# A nanobody against a bacterial sporulation protein

Target, a bacterial sporulation protein: MNNCFTQTVSEICGLEATTLITGYKYSVYNGHAVVVEGHKGIAVYNDCNVCFSLKKGKLAVKGSSLSVRCLEKDFAVIVGNIASVAVDNG

Starting nanobody, numbered sequentially along the chain: QVQLQESGGGLVQAGGSLRLSCAASGGSISRYTIAWFRQAPGKAREFAAGIYPSSGSTDYEDSVKGRFTISRDNAKNTMYLQMNSLKPEDTAVYYCAAFRAGPGDDDYSGPNDDYWGKGTQVTVSS

Here is the predicted structure of the unmutated complex.
């Protein structure tokens, strides 16, 4: 069930499924955890800012007492007090 | 609990090479994502190279691609960073870090889920 909406968005937006698969997404849980999928590597890490490279741009998780609970090639979990999650294209 | 210790830093002339080692104790690093971060004078600690456990895939910061090679030897519980064609801008304290690659079964402990070495100085003279 991981990508059923990916196919729907591709049909509605006219995007190829390959484009959606190679993209990124993030999910924020109760202001205490962020799950990032499709990142291209961690770039910055401290207790108030965890930043990931994307295919284009960067994704910044900001807050306090942040730590990276899990880091895999295209998947990461950040925990702490989440203040914001933003994508910065440059 | 995993403890990391770096070695191999030092002074080298530009164009030279160094090999950093990161030895782990207190647990196996085979299931961890292992990375080198570096902190140059006046800059934040930034990612340099990483190696993921499941695929063995590697990531490199753009300025070190083609010059640095990360590897791991799970039998020795050690990670390496081979640094070739060194430039003065590579001068930094290099930190070894280990991150969980998935939910730990019984290894969740403390407020931090990552492990860091104390760092090793690399100085590249022109």
């Amino acid at each position: 069930m991981n990508n059923c909406f990916t196919q729907t968005v591709s049909e509605i937006c006219g995007l190829e499924a390959t484009t959606l698969i190679t993209g990124y997404k993030y999910s924020v849980y109760n202001g205490h955890a962020v799950v990032v999928e499709g990142h291209k590597g961690i770039a910055v890490y401290n207790d108030c800012n965890v930043c990931f490279s994307l295919k284009k741009g960067k994704l910044a998780v900001k807050g306090s007492s942040l730590s990276v609970r899990c880091l895999e090639k295209d998947f990461a979990v950040i925990v702490g007090n989440i203040a914001s999650v933003a994508v910065d294209n440059g | 609990q995993v403890q990391l210790q770096e070695s191999g830093g030092g002074l080298v002339q530009a164009g030279g090479s160094l090999r950093l080692s990161c030895a782990a104790s207190g647990g196996s690093i085979s299931r961890y994502t292992i990375a080198w971060f570096r902190q140059a004078p006046g800059k934040a600690r930034e990612f340099a190279a990483g190696i993921y456990p499941s695929s063995g895939s590697t990531d490199y910061e753009d300025s070190v691609k083609g010059r640095f090679t990360i590897s791991r030897d799970n039998a020795k519980n050690t990670m390496y960073l081979q640094m070739n064609s060194l430039k003065p801008e590579d001068t930094a304290v290099y930190y070894c870090a280990a991150f969980r690659a998935g939910p730990g079964d019984d290894d969740y402990s403390g407020p931090n889920d990552d492990y860091w070495g104390k760092g090793t100085q690399v100085t590249v003279s022109s």

All structures and effects described here came from computation, and none was measured experimentally.

## CDR3 and the target strand around R69

In trial 1, N to S at position 112 left predicted binding unchanged. Neither side chain at this CDR3 position touched the target consistently, so there was probably little to gain or lose. The starting design remained the template.

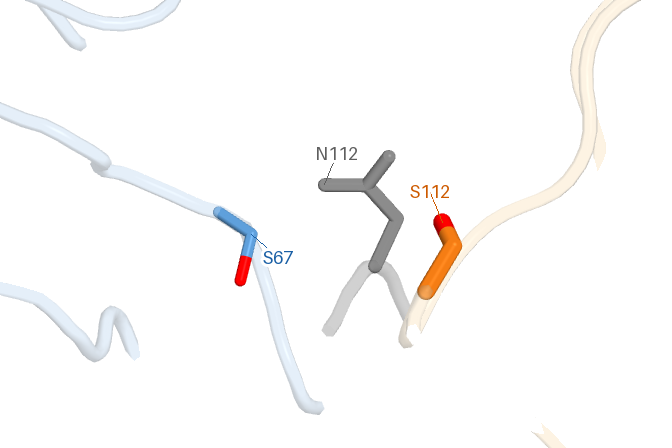
N to S at position 112 near target S67, with the old side chain gray, the new one orange and target residues blue. Dashes in these pictures mark polar contacts in a single prediction; the description keeps to bonds found in a majority of the models.

Trial 2, G to Y at position 102, was predicted to strengthen binding. The glycine had only grazed target C70 and E72, whereas the tyrosine packed against E72. Binder S54 also gained hydrogen bonds to E72 and binder P103 settled against C70, although binder S57 left target K73. The ring probably helped by covering surface that glycine could not reach. This became the template.

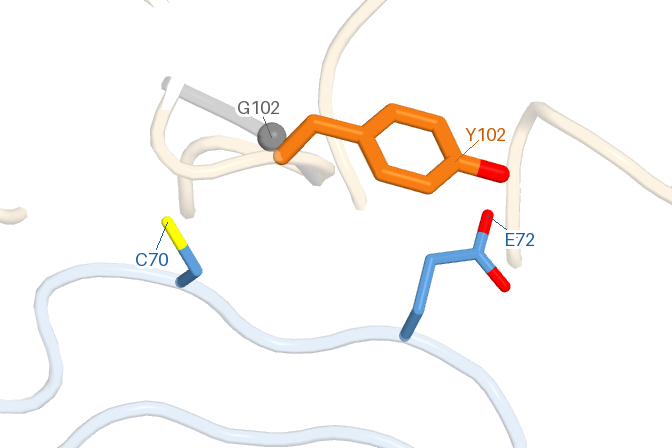
G to Y at position 102, with target C70 and E72.

Trial 3 combined R to P at position 100 with D to S at position 113, and predicted affinity fell. Proline removed a positive charge near target R69, packed on R69 instead of C70, and kept the backbone hydrogen bond to target L71. Serine hydrogen-bonded to R69 but lacked the aspartate's salt bridge to it and its contacts with target S67.

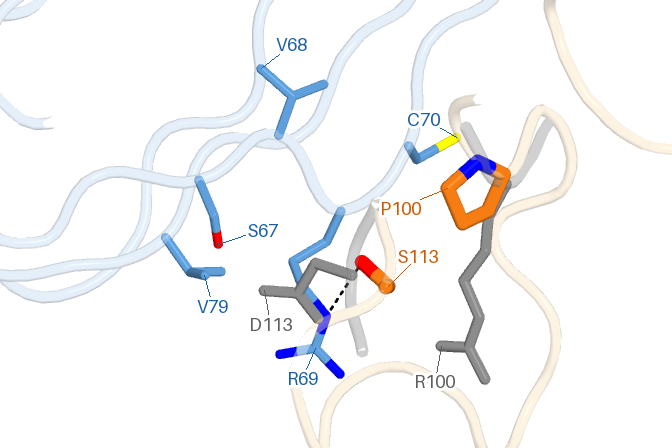
R to P at position 100 and D to S at position 113, with target S67, R69 and C70.

Trial 4 tested R to P at position 100 alone, which was predicted to weaken binding. Proline made the same contacts as before, while binder D113 lost S67 and binder S57 regained K73. Relieving the apparent repulsion from target R69 was evidently not enough in this template.

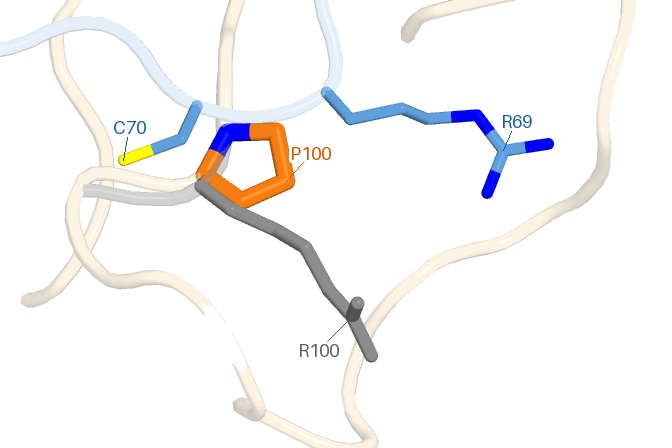
R to P at position 100, with target R69 and C70.

Trial 5 made three mutations, R to V at position 100, Y to E at position 102 and D to Y at position 113, and was inferior by the score. Valine preserved the contacts with target C70 and L71. However, glutamate put a negative charge beside target E72, and the new tyrosine lay on target R69 without a salt bridge. Either electrostatic change could have contributed.

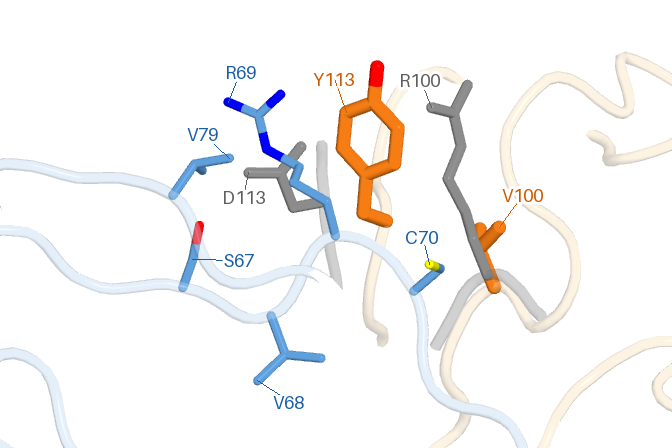
R to V at position 100 and D to Y at position 113, with target S67, R69 and C70.

## The hydrophobic patch at target Y45, V68 and L71

In trial 6, F to I at position 99 and D to S at position 113 reduced predicted binding. Isoleucine packed against target Y45, V68 and L71, just as phenylalanine had. Serine hydrogen-bonded to the V68 backbone and still touched R69, but the salt bridge and S67 contacts were gone. Binder P103 also lost target F75.

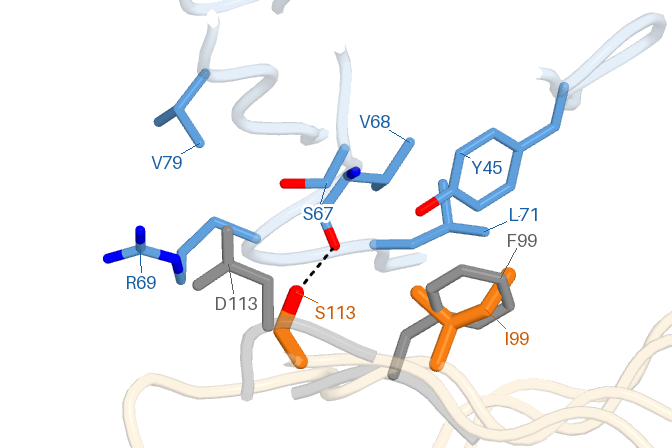
F to I at position 99 and D to S at position 113, with target Y45, V68, R69 and L71.

Trial 7 paired P to R at position 53 with F to I at position 99, and predicted affinity rose. The CDR2 arginine, like the proline, only brushed target E72, and isoleucine again covered the hydrophobic patch. Binder Y52 gained packing on target L71, while binder D113 lost S67. A subtle reseating of CDR2 may have helped, but neither mutation could be credited alone. Both entered the template.

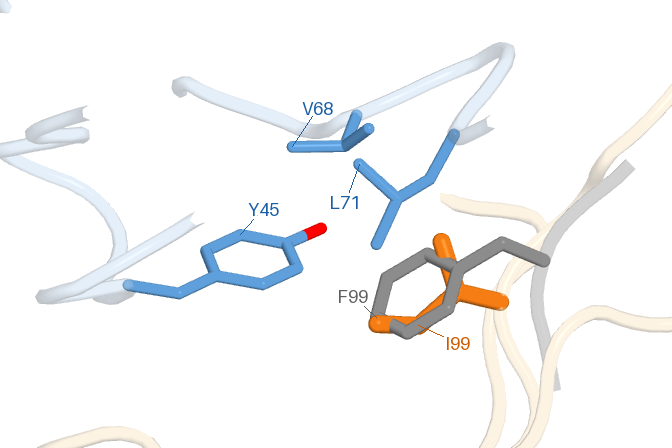
F to I at position 99, with target Y45, V68 and L71.

## The loops around target C70 to K73

Trial 8 introduced S to K at position 54, R to M at position 100 and A to W at position 101, and predicted affinity fell sharply. Lysine kept a backbone hydrogen bond to target E72, with packing replacing the serine's other hydrogen bond. Tryptophan packed on C70 and E72, which alanine had only skimmed. Methionine, though, lost the R69 packing and the backbone bond to L71. The bulky indole may have pushed CDR3 off the strand.

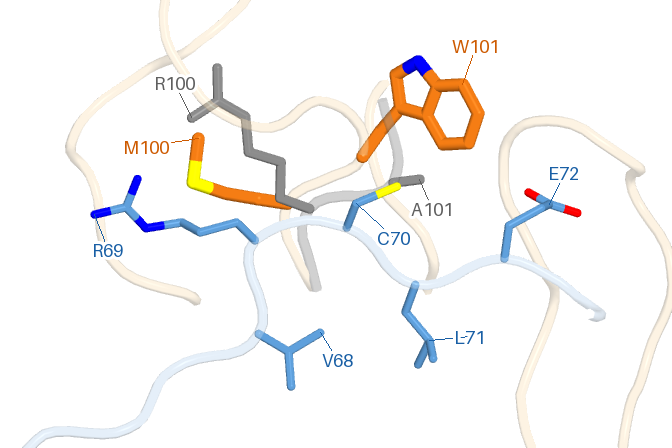
R to M at position 100 and A to W at position 101, with target V68 through E72.

In trial 9, S to W at position 55 and G to E at position 110 were predicted to weaken binding greatly. Position 55 lost its faint contact with target E72 and K73, and position 110 stayed clear of the target. Binder R53 and Y102 actually gained contacts with E72, so the interface did not explain the loss.

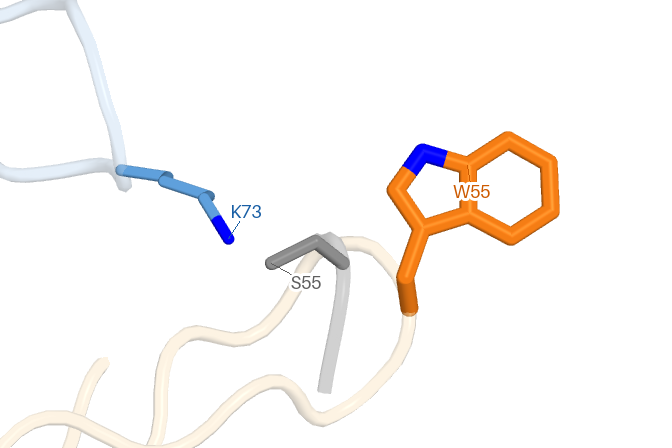
S to W at position 55, with target K73.

Predicted binding was reduced in trial 10, which carried S to L at position 57, P to Q at position 103 and D to E at position 113. Leucine packed on target K73, which serine had hardly reached, but glutamine gave up the proline's packing on C70. Glutamate lost the salt bridge to R69 despite having the same charge as aspartate, a reminder that side-chain length also matters.

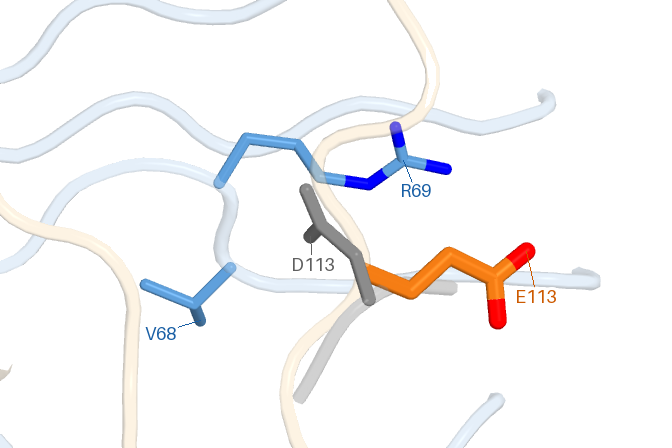
D to E at position 113, with target V68 and R69.

Trial 11, with S to N at position 54, S to A at position 57 and A to F at position 101, was inferior by the score. Asparagine traded a hydrogen bond to target E72 for packing, alanine remained marginal at K73, and phenylalanine packed on C70. Binder S55 and Y102 gained hydrogen bonds to E72 and R69, respectively, but binder R100 lost its backbone bond to L71. As in trial 8, that loss accompanied a large residue at 101.

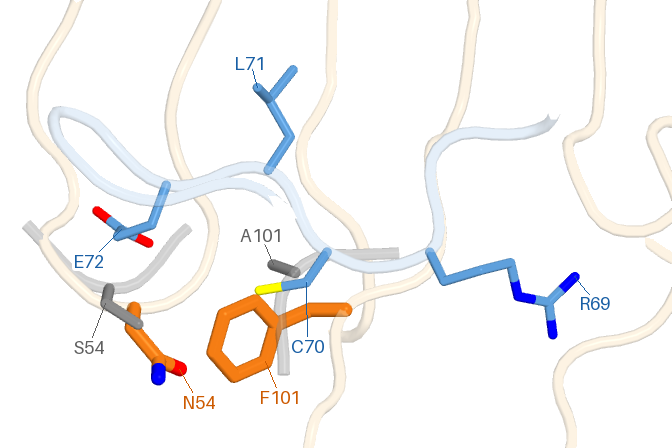
S to N at position 54 and A to F at position 101, with target R69 through E72.

## CDR2 position 52 and the target's L71 to K73

Trial 12 combined Y to H at position 52, P to S at position 111 and N to Y at position 112, and predicted affinity dropped steeply. No reliable binding pose emerged. Binder Y52 had lain across target L71, E72 and K73, whereas the other two residues had no persistent contacts, making position 52 the likeliest cause.

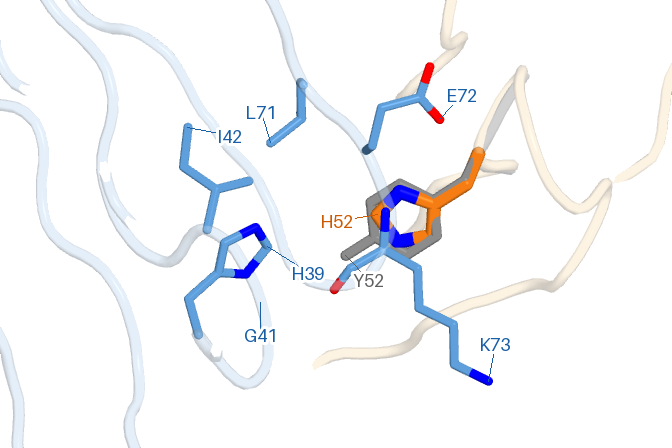
Y to H at position 52, laid onto the earlier design's pose, with target L71, E72 and K73.

In trial 13, Y to H at position 52 with S to A at position 57 greatly reduced predicted binding. Again the nanobody could not be placed with confidence. The same alanine had allowed a pose in trial 11, which pointed to the smaller, more polar histidine as a poor substitute for tyrosine.

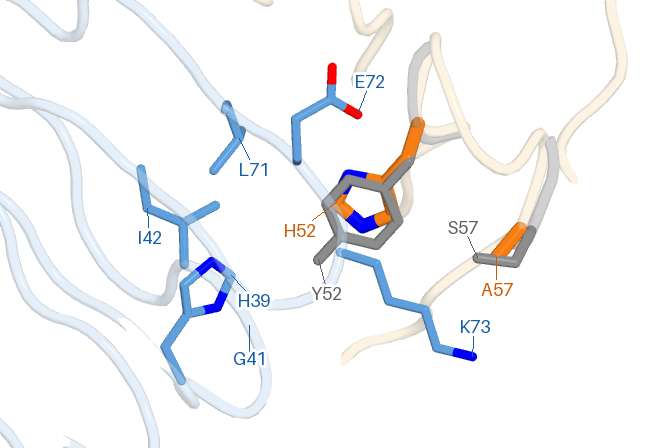
Y to H at position 52 and S to A at position 57, laid onto the earlier design's pose, with target L71, E72 and K73.

Trial 14, Y to K at position 52 with D to Q at position 59, was far inferior by the score. Its pose was also uncertain. Binder D59 had only skirted target K40 and G41, so replacing the tyrosine's flat ring with a flexible, charged chain seemed the more serious change.

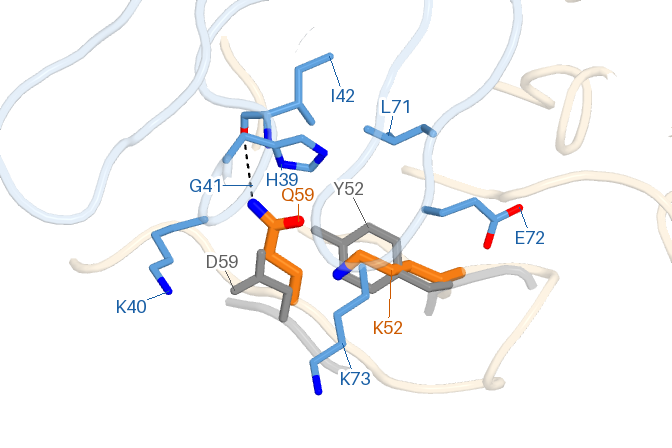
Y to K at position 52 and D to Q at position 59, with target K40, G41 and L71 through K73.

## Both loops along target R69 to E72

Trial 15 brought together S to K at position 54, R to P at position 100 and P to G at position 111, and predicted binding improved. Lysine kept the backbone bond to target E72 and exchanged the other hydrogen bond for packing. Proline retained the arginine's R69 packing and L71 backbone bond, and glycine came lightly against R69. Since the lysine and proline had each appeared in poorer designs, context apparently mattered; perhaps glycine let CDR3 accommodate the rigid proline. All three joined the template.

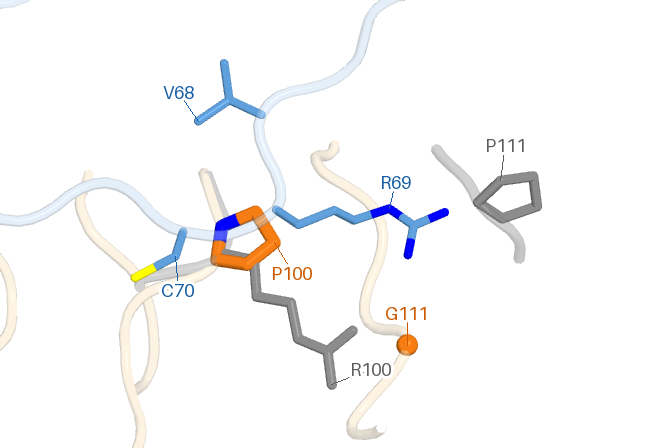
R to P at position 100 and P to G at position 111, with target V68, R69 and C70.

In trial 16, Y to F at position 52 and P to K at position 100 lowered predicted affinity substantially. Phenylalanine kept all the tyrosine's packing partners, and lysine kept the L71 bond while packing on target C70 instead of R69. CDR3 gained packing on target C70 and F75, but framework R45 lost a hydrogen bond to the backbone of target Y45. The missing hydroxyl or the positive charge near R69 might have mattered, though the contacts hardly accounted for so large a fall.

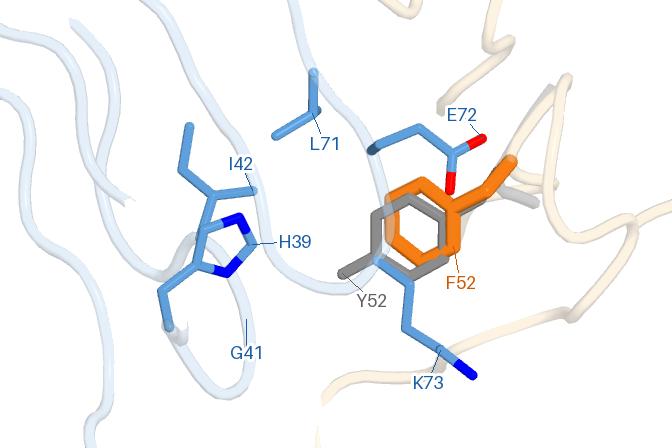
Y to F at position 52, with target L71, E72 and K73.

Trial 17 made I to F at position 99, P to L at position 100 and Y to D at position 102, leaving predicted binding about the same. Phenylalanine covered the same hydrophobic patch, and leucine added packing on target C70 while keeping the R69 and L71 contacts. Tyrosine 102 had only grazed C70 in this template, as did aspartate, so its ring may no longer have mattered much. The template was kept.

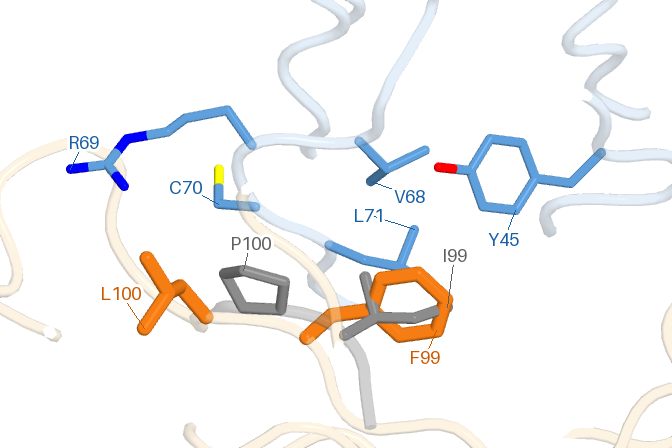
I to F at position 99 and P to L at position 100, with target Y45 and V68 through L71.

In trial 18, K to S at position 54 and D to S at position 113 left predicted affinity essentially unchanged. Serine 54 recovered its second hydrogen bond to target E72, while serine 113 lost contact with R69. Either the salt bridge was dispensable here or the changes offset each other. The template stayed as it was.

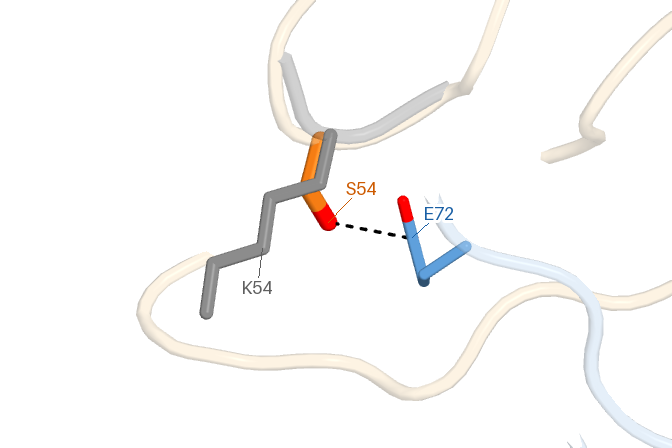
K to S at position 54, with target E72.

## The interface as a whole

The best design came from trial 15 and carried R53, K54, I99, P100, Y102 and G111. Its modelled interface was confident, and its predicted binding was far stronger than the starting design's.

Final nanobody: QVQLQESGGGLVQAGGSLRLSCAASGGSISRYTIAWFRQAPGKAREFAAGIYRKSGSTDYEDSVKGRFTISRDNAKNTMYLQMNSLKPEDTAVYYCAAIPAYPGDDDYSGGNDDYWGKGTQVTVSS

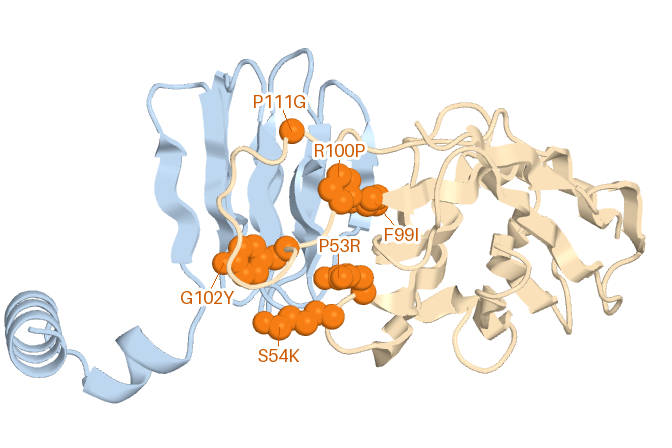
The final complex, with the target pale blue, the binder pale orange and side chains that differ from the start as orange spheres.

The predictions favored a binder that covered the target's hydrophobic surface and hydrogen-bonded to its backbone. Binder F37, F47, D114 and W116 packed around target I42, A43 and Y45, binder R45 and F47 bonded to the backbone there, and binder T33 held target L71. None of these positions was varied.

Among those tested, the predictions favored tyrosine at 52 across target L71 to K73, and a hydrophobic isoleucine or phenylalanine at 99. Position 100 did best with its backbone bond to L71 intact, with proline or leucine suiting the final context. Serine or lysine served at 54 beside target E72. Tyrosine at 102 beat glycine but later seemed replaceable, and aspartate at 113 was the safer partner for target R69, though not essential. The changes to avoid, all seen only in combination, were replacing Y52, putting a large aromatic at 101, and pairing tryptophan at 55 with glutamate at 110.